# Designing a minibinder against a thioredoxin family protein

The target is a thioredoxin family protein from Priestia flexa.

Target sequence: MVFIMNSQYKAKAELYSDQASIKQLNQKLKESQDLYVYYYQVNCEHCKRVSPFLIPLAKKQGKEFTILNLEKYPDGWNQMFIMETPTLIYYRNGQEFGRIEGEHTEEEYKNFFKKY

Starting binder sequence: NEIKEIRKLIKKLGLEEYVDFVEDALAEQIENEKSLRALFVFLFRRALKTKVPGLSEEERDEKYEEGIEAIDEMLAKGKTDADTIADVFKEIVQ

Predicted complex (target, then binder):
């Protein structure tokens, strides 16, 4: 019991290890040639369903990846034109080139990563 | 003045339900070409999603790519008036 719970806790902490503040995100947008950003909320059932497979998939792409918690940094909604969560955006040199809004299947997210 | 052109564009695209969101979003931006591009990309995505139902994912992806290219071209040429932007968007989404 305790070993299993500790392993699940550690896995969740590692899952969200790429979180940034809104200031850090804006700096990454200036510095990164390619950047994926995942916008989410902790109290979002759609986010809870996709985060466990979306975040590891994003980390495997070999491009920079960052996560913004819109409950903690609510300025992100307006600054990044976010209408719903989860939202995943690909930026090239700080400019948006694609986004996928709302809950999608793992295959749909894989196709998004292949396109960008 | 720029706000008037943005409202004109939103009306020409039939996206009036997004006016308040757009104005709030713009008020939190530092005015620059990056912010204007983000606005045009947002409006194009909304127009495509709300005015062109029934597209396959492949068809929608192709139109998104066309939209991004057109937006970048119009920004590079300084052609950012509401009439020009609306005409280009409508040509792509039809």
């Amino acid at each position: 019991m305790v070993f299993i719970m500790n392993s699940q806790y550690k896995a969740k902490a590692e899952l969200y290890s790429d979180q940034a503040s809104i200031k850090q995100l804006n700096q990454k947008l200036k510095e990164s040639q390619d950047l994926y950003v995942y916008y989410y909320q902790v109290n979002c059932e759609h986010c809870k369903r996709v985060s466990p497979f979306l975040i590891p998939l994003a980390k495997k792409q070999g491009k920079e990846f960052t996560i913004l918690n819109l409950e903690k940094y609510p300025d992100g909604w307006n600054q990044m034109f976010i209408m719903e969560t989860p939202t995943l955006i690909y930026y090239r040199n700080g400019q948006e080139f694609g986004r996928i809004e709302g809950e999608h299947t793992e295959e749909e997210y894989k196709n998004f990563f292949k396109k960008y | 003045n720029e706000i008037k052109e943005i409202r004109k564009l939103i009306k020409k695209l039939g996206l009036e339900e997004y006016v308040d969101f757009v104005e709030d979003a713009l008020a939190e931006q530092i005015e620059n070409e990056k912010s204007l591009r983000a606005l045009f990309v947002f409006l194009f995505r909304r127009a495509l999603k709300t005015k062109v139902p029934g597209l396959s994912e492949e068809e929608r992806d192709e139109k998104y790519e066309e939209g991004i290219e057109a937006i970048d071209e119009m920004l590079a040429k300084g052609k950012t008036d509401a009439d020009t932007i609306a005409d280009v968007f409508k040509e792509i989404v039809q």

All structures and outcomes here are computed, with each effect judged by comparing predicted interfaces rather than by measurement.

## 1. E28S and K34L

Binder E28 packs against and hydrogen-bonds to target N78, close to the like charge of target D75. Binder K34 has no lasting contact. If the binder takes on E28S and K34L, its engagement with the target will likely be preserved.

S28 only grazes target N78 and Q79, while L34 rests on target F81. Charge relief and new hydrophobic packing may offset the lost hydrogen bond. The starting design remains the incumbent, the best so far.

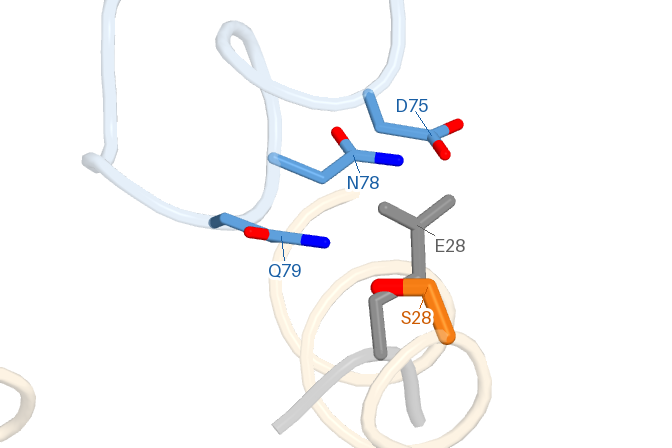
E28S near target D75, N78 and Q79, with the old side chain gray, the new one orange and target residues blue. Each close-up shows one of several predicted models, with close polar atoms joined by dashes; the text goes by what most predictions agree on, which may be fewer bonds.

## 2. F42W

Binder F42, in helix 3, packs against target F81 and M83. The F42W variant is predicted to bind the target worse.

W42 keeps both partners and hydrogen-bonds to the F81 backbone, and binder F21 reaches target I82. However, binder E28 loses its hydrogen bond to target N78. The larger ring may shift the neighboring helix, and the edit is dropped.

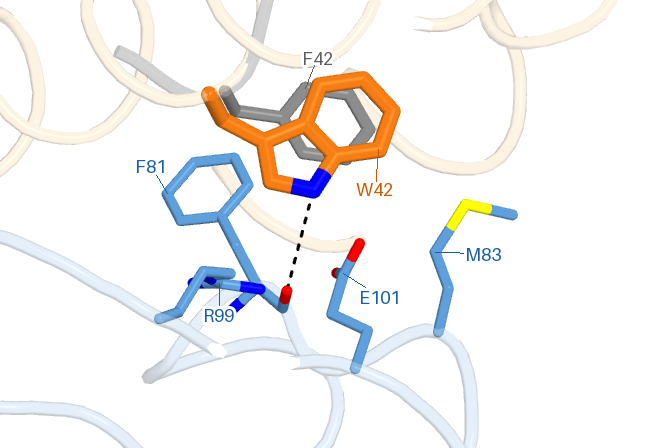
F42W with target F81, M83, R99 and E101.

## 3. E28N, R37Q and L39Y

Binder E28 bonds to target N78. Binder R37 lies against target Q95 and bonds to the target's E96 backbone, while binder L39 packs on target F81. What is modeled here is E28N with R37Q and L39Y, and it appears to impair binding severely.

N28 makes no stable contact, Q37 keeps only the backbone bond, and Y39 still meets target F81. Binder K34 gains backbone partners, but binder Q29 and R45 lose theirs at target Q79 and R99. The damage seems distributed, with no single edit to blame, and none is kept.

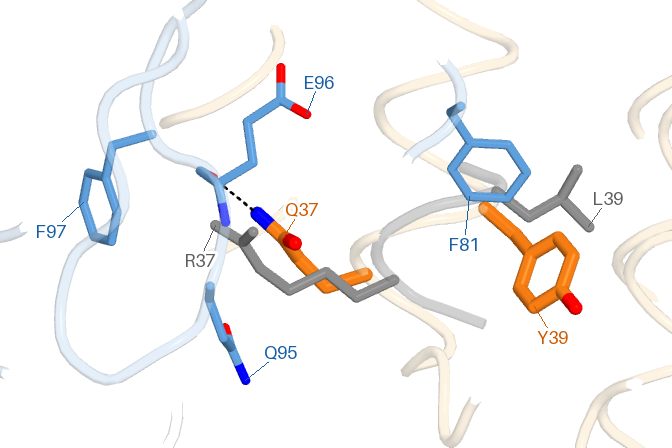
R37Q and L39Y with target F81, Q95, E96 and F97.

## 4. D24K

Binder D24, in helix 2, only brushes target N78. D24K likely makes the binder tighter than the incumbent.

K24 also just brushes that residue, so contacts do not explain the gain. One possibility is electrostatic: a positive charge may suit a helix that carries binder E28 close to acidic target D75. This variant becomes the incumbent.

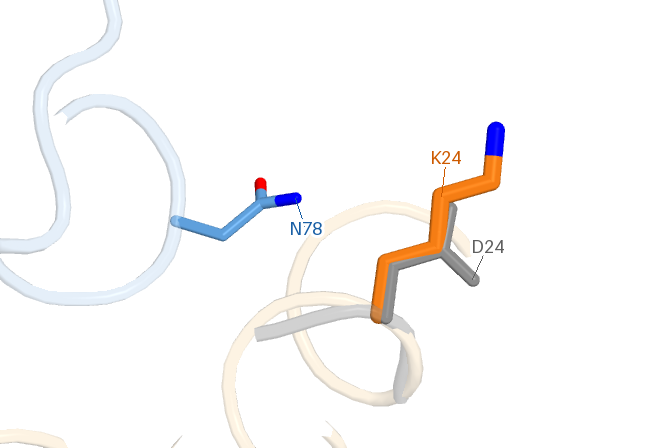
D24K beside target N78.

## 5. A25G and I68Y

Binder A25 sits against target N78 and F81, and binder I68, in helix 4, against target F97. If A25G and I68Y are made, binding is likely to be poorer.

Y68 covers target F97 and G98, and binder F21 gains target W77 and N78. G25 loses its packing, however, and binder E28 and Q29 give up their bonds to target N78. Glycine removes a methyl group and tends to destabilize helices, making it a plausible but unproven cause. The incumbent stands.

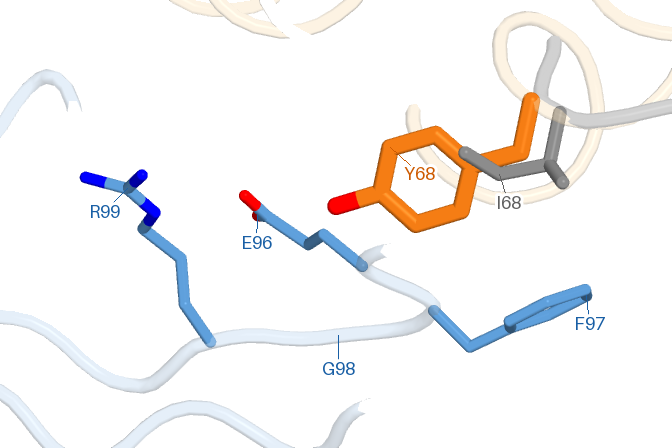
I68Y with target E96, F97, G98 and R99.

## 6. L39A and F40L

Binder L39 touches target F81, while binder F40 has no regular partner. The predicted status of L39A with F40L is affinity retained from the incumbent.

A39 still reaches target F81, and L40 makes no lasting contact. Elsewhere, binder Y64 gains a hydrogen bond to target E96 as other contacts lapse. A large side chain seems unnecessary at binder position 39, but the pair is not adopted.

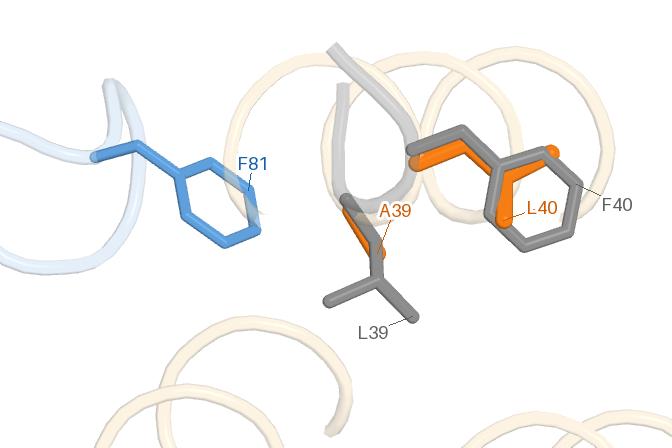
L39A and F40L near target F81.

## 7. A25N, S35D and V41R

Binder A25 packs against target N78 and F81. Binder S35 and V41 lightly touch target F81 and E96, respectively. If the binder takes on A25N, S35D and V41R, its engagement will likely be greatly impaired.

The model cannot place this variant reliably, so there are no new contacts to read. Polar groups crowding the hydrophobic ring of target F81 could be responsible, as could the bulky arginine. All are discarded.

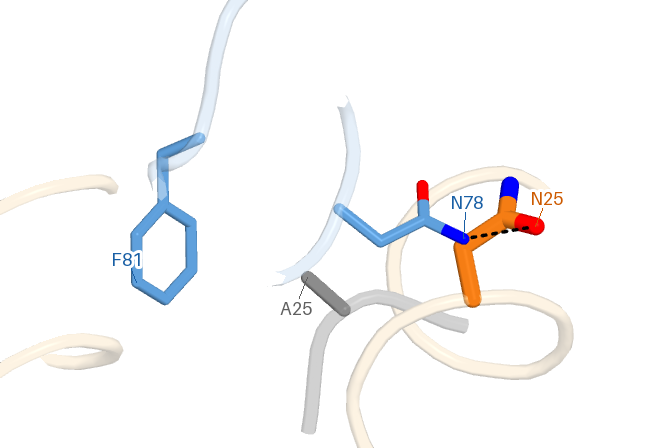
A25N with target N78 and F81.

## 8. R46G and K49T

Binder R46 forms a salt bridge with target E101, and binder K49 lies at the fringe of target E84 and E101. The R46G and K49T variant is expected to bind worse.

Neither replacement holds a contact, and binder Y18 slips off target M83. This acidic patch probably favors long, positive side chains, although glycine may also weaken helix 3. The incumbent is unchanged.

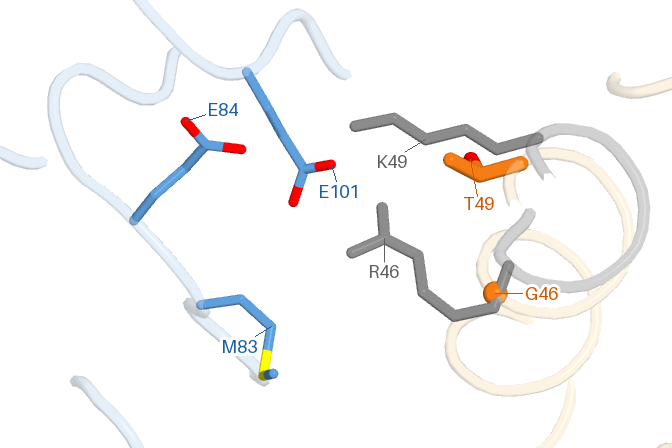
R46G and K49T with target M83, E84 and E101.

## 9. K24S, R45D and D72Y

Binder K24 grazes target N78, and binder D72 grazes target F97. Binder R45 packs against target R99 despite their shared charge. Modeled together, K24S, R45D and D72Y appear to impair binding greatly.

No trustworthy binding pose emerges. Aspartate might seem a natural partner for target R99, but it lacks arginine's reach, and K24S removes the lysine that helped earlier. These effects cannot be separated from that of D72Y, and the variant is set aside.

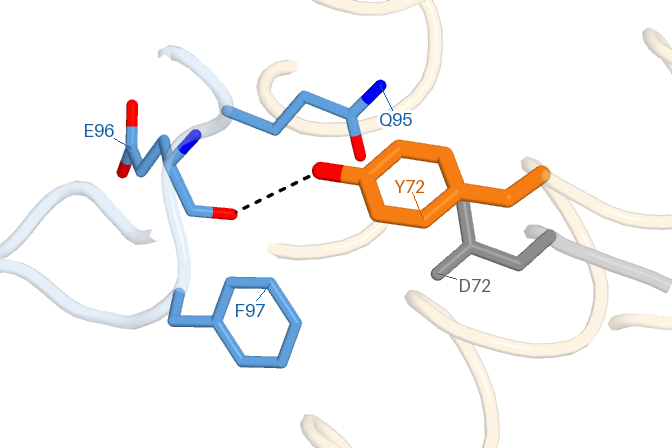
D72Y with target Q95, E96 and F97.

## 10. E58A

Binder E58, in helix 4, has no consistent contact with the target. E58A likely makes the binder neither tighter nor looser than the incumbent.

A58 also stays clear, though binder Y64 picks up a hydrogen bond to target E96. The position probably lies too far from the interface to matter much, and the edit is not kept.

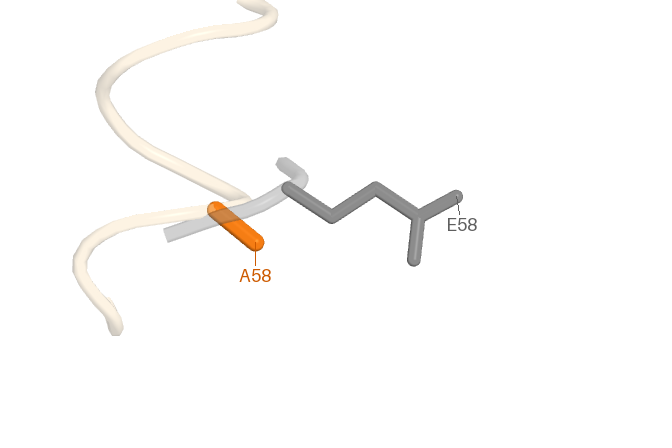
E58A, with no target residue near enough to be drawn.

## 11. L39A, I68Y and I85Y

Binder L39 rests on target F81 and binder I68 on target F97, while binder I85, in helix 5, has no steady partner. If L39A, I68Y and I85Y are made, binding is likely to be better.

Y68 spreads over target F97 and G98, A39 only skims target F81, and Y85 stays off the target. Binder F21 adds packing on target W77 and N78 and a backbone hydrogen bond to N78, which binder E28 and Q29 release.

A flat ring plausibly suits the target strand, since G98 has no side chain in the way. Variant 5 has similar contacts yet fares worse, which casts suspicion on its A25G without isolating any edit here. This variant becomes the incumbent.

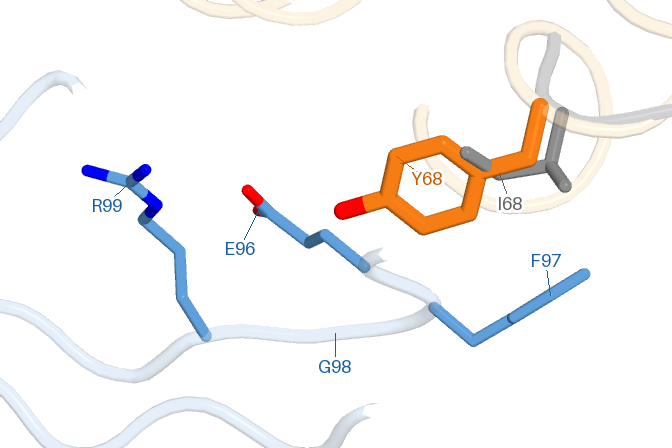
I68Y with target E96, F97, G98 and R99.

## 12. F21D and A38L

Binder F21 now packs against target W77, N78, F81 and M83, and binder A38 against target F81. The predicted status of F21D with A38L is affinity greatly diminished versus the incumbent.

The complex cannot be modeled with confidence. Aspartate puts a charge where a ring covered a largely hydrophobic surface, and leucine may overfill the space beside target F81. Either could be enough, and both are dropped.

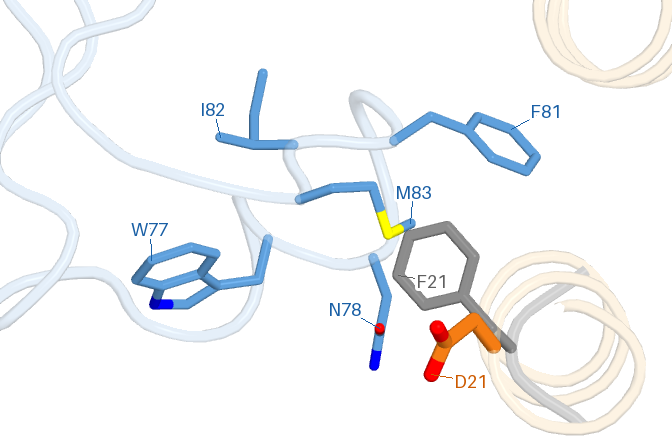
F21D with target W77, N78, F81, I82 and M83.

## 13. F21W and A38V

Binder F21 spans target W77, N78, F81 and M83, with binder A38 also against F81. If the binder takes on F21W and A38V, its engagement will likely be sharply impaired.

W21 lies on target F81, I82 and M83 but leaves W77 and N78, while V38 still meets F81. Binder K49 loses the salt bridges it makes in the incumbent with target E84 and E101. Added bulk may push the helices out of position. The incumbent stays.

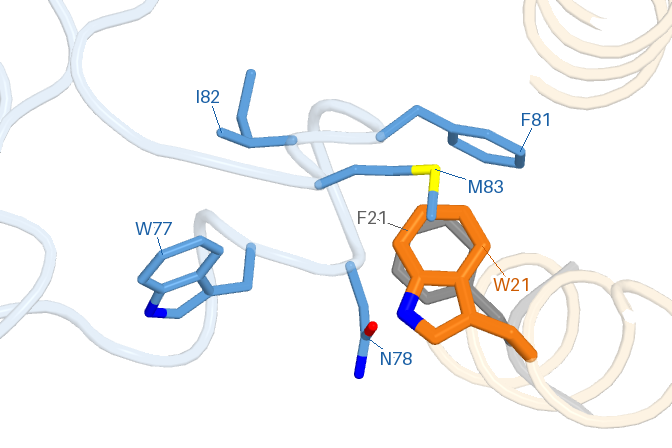
F21W with target W77, N78, F81, I82 and M83.

## 14. F21W and R45H

Binder F21 covers the patch around target F81, and binder R45 lies along target R99. The F21W and R45H variant is predicted to bind worse.

W21 keeps phenylalanine's packing partners but lacks the backbone bond to target N78. H45 still touches target R99, now approached by the like charge of binder R46. The decline is smaller than in variant 13, hinting that A38V is costly there, although tryptophan is never tested alone. Neither edit is retained.

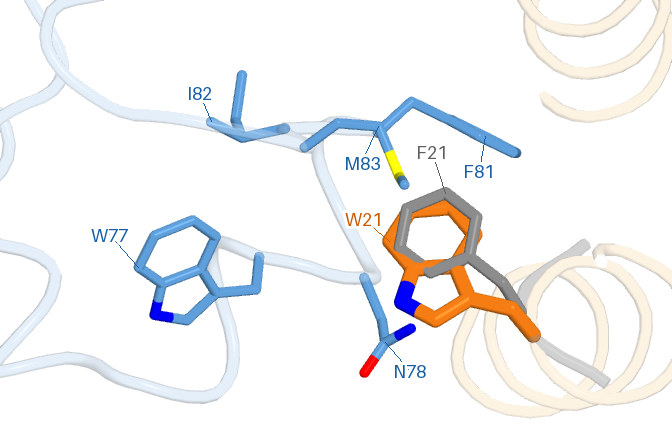
F21W with target W77, N78, F81, I82 and M83.

## 15. E28Q and E66K

Binder E28, no longer bonded to target N78, still sits near the like charge of target D75. Binder E66 has no stable contact. What is modeled is E28Q with E66K, and it appears to enhance binding.

Q28 lightly touches target D75, N78 and Q79, K66 stays off the target, and binder Y68 gains packing on target E96. Glutamine may relieve repulsion while keeping glutamate's length. The shorter neutral residues in variants 1 and 3 bring no gain, but every case includes other edits, and E66K may contribute here. This variant becomes the incumbent.

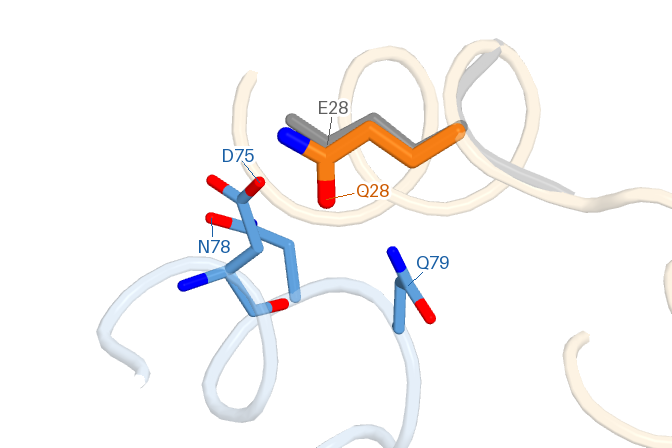
E28Q with target D75, N78 and Q79.

## 16. Y18N, F21Y and F42W

Binder Y18, F21 and F42 all pack against target M83, and the two phenylalanines also meet target F81. Y18N, F21Y and F42W likely make the binder much looser than the incumbent.

N18 barely reaches target M83. Y21 hydrogen-bonds to the backbone of target W77 and I82, and both Y21 and W42 keep F81 and M83. Binder R46, though, loses target M83 and its salt bridge with target E101. The new bonds apparently cannot repay the disturbed packing, and the variant is rejected.

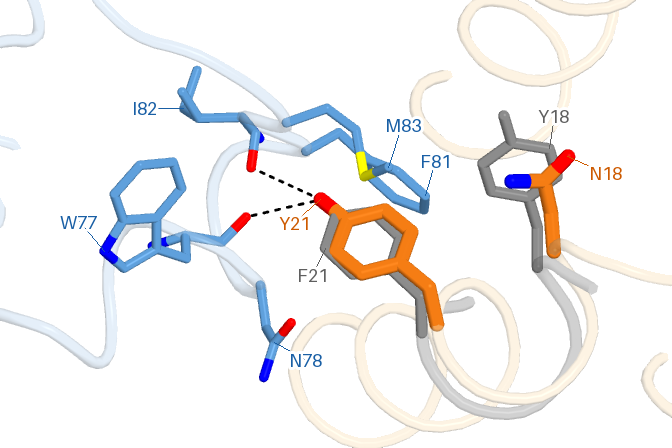
F21Y and Y18N with target W77, N78, F81, I82 and M83.

## What the target wants from a binder

The best design is variant 15, carrying D24K, E28Q, L39A, E66K, I68Y and I85Y. Its interface is modeled with confidence, and it is predicted to bind far better than the starting design.

Final sequence: NEIKEIRKLIKKLGLEEYVDFVEKALAQQIENEKSLRAAFVFLFRRALKTKVPGLSEEERDEKYEKGYEAIDEMLAKGKTDADTYADVFKEIVQ

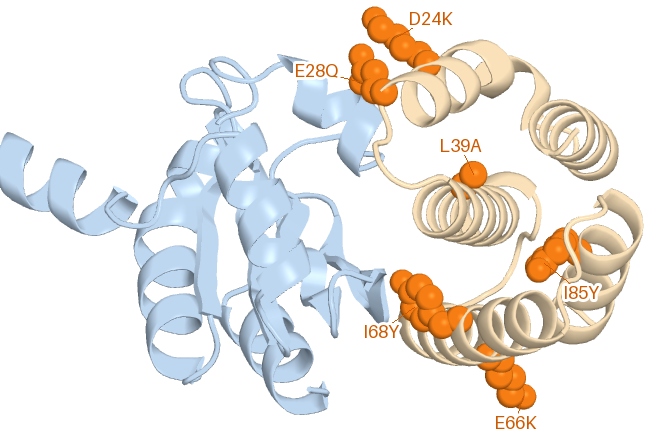
The final complex, with the target pale blue, the binder pale orange and side chains that differ from the start as orange spheres.

The predictions favor a close-fitting aromatic cluster around target F81 and M83: phenylalanine at binder positions 21 and 42, tyrosine at 18, and small alanines at 25 and 38. Binder position 39 tolerates alanine.

Around this core, they favor long, positive side chains at binder 46 and 49, facing target E84 and E101. The arginines at binder 37 and 45 lie along the target strand and bond to its backbone at E96 and R99, while tyrosine at binder 68 covers target E96 to G98. Near target D75 and N78, lysine is preferred to aspartate at binder 24, and glutamine appears suitable at 28. Of the retained edits, only D24K is tested alone.

The predictions argue against tryptophan at binder 42. Less directly, because those edits come in groups, they also discourage replacing binder F21, enlarging the core alanines, placing glycine in the contacting helices and shortening the basic side chains.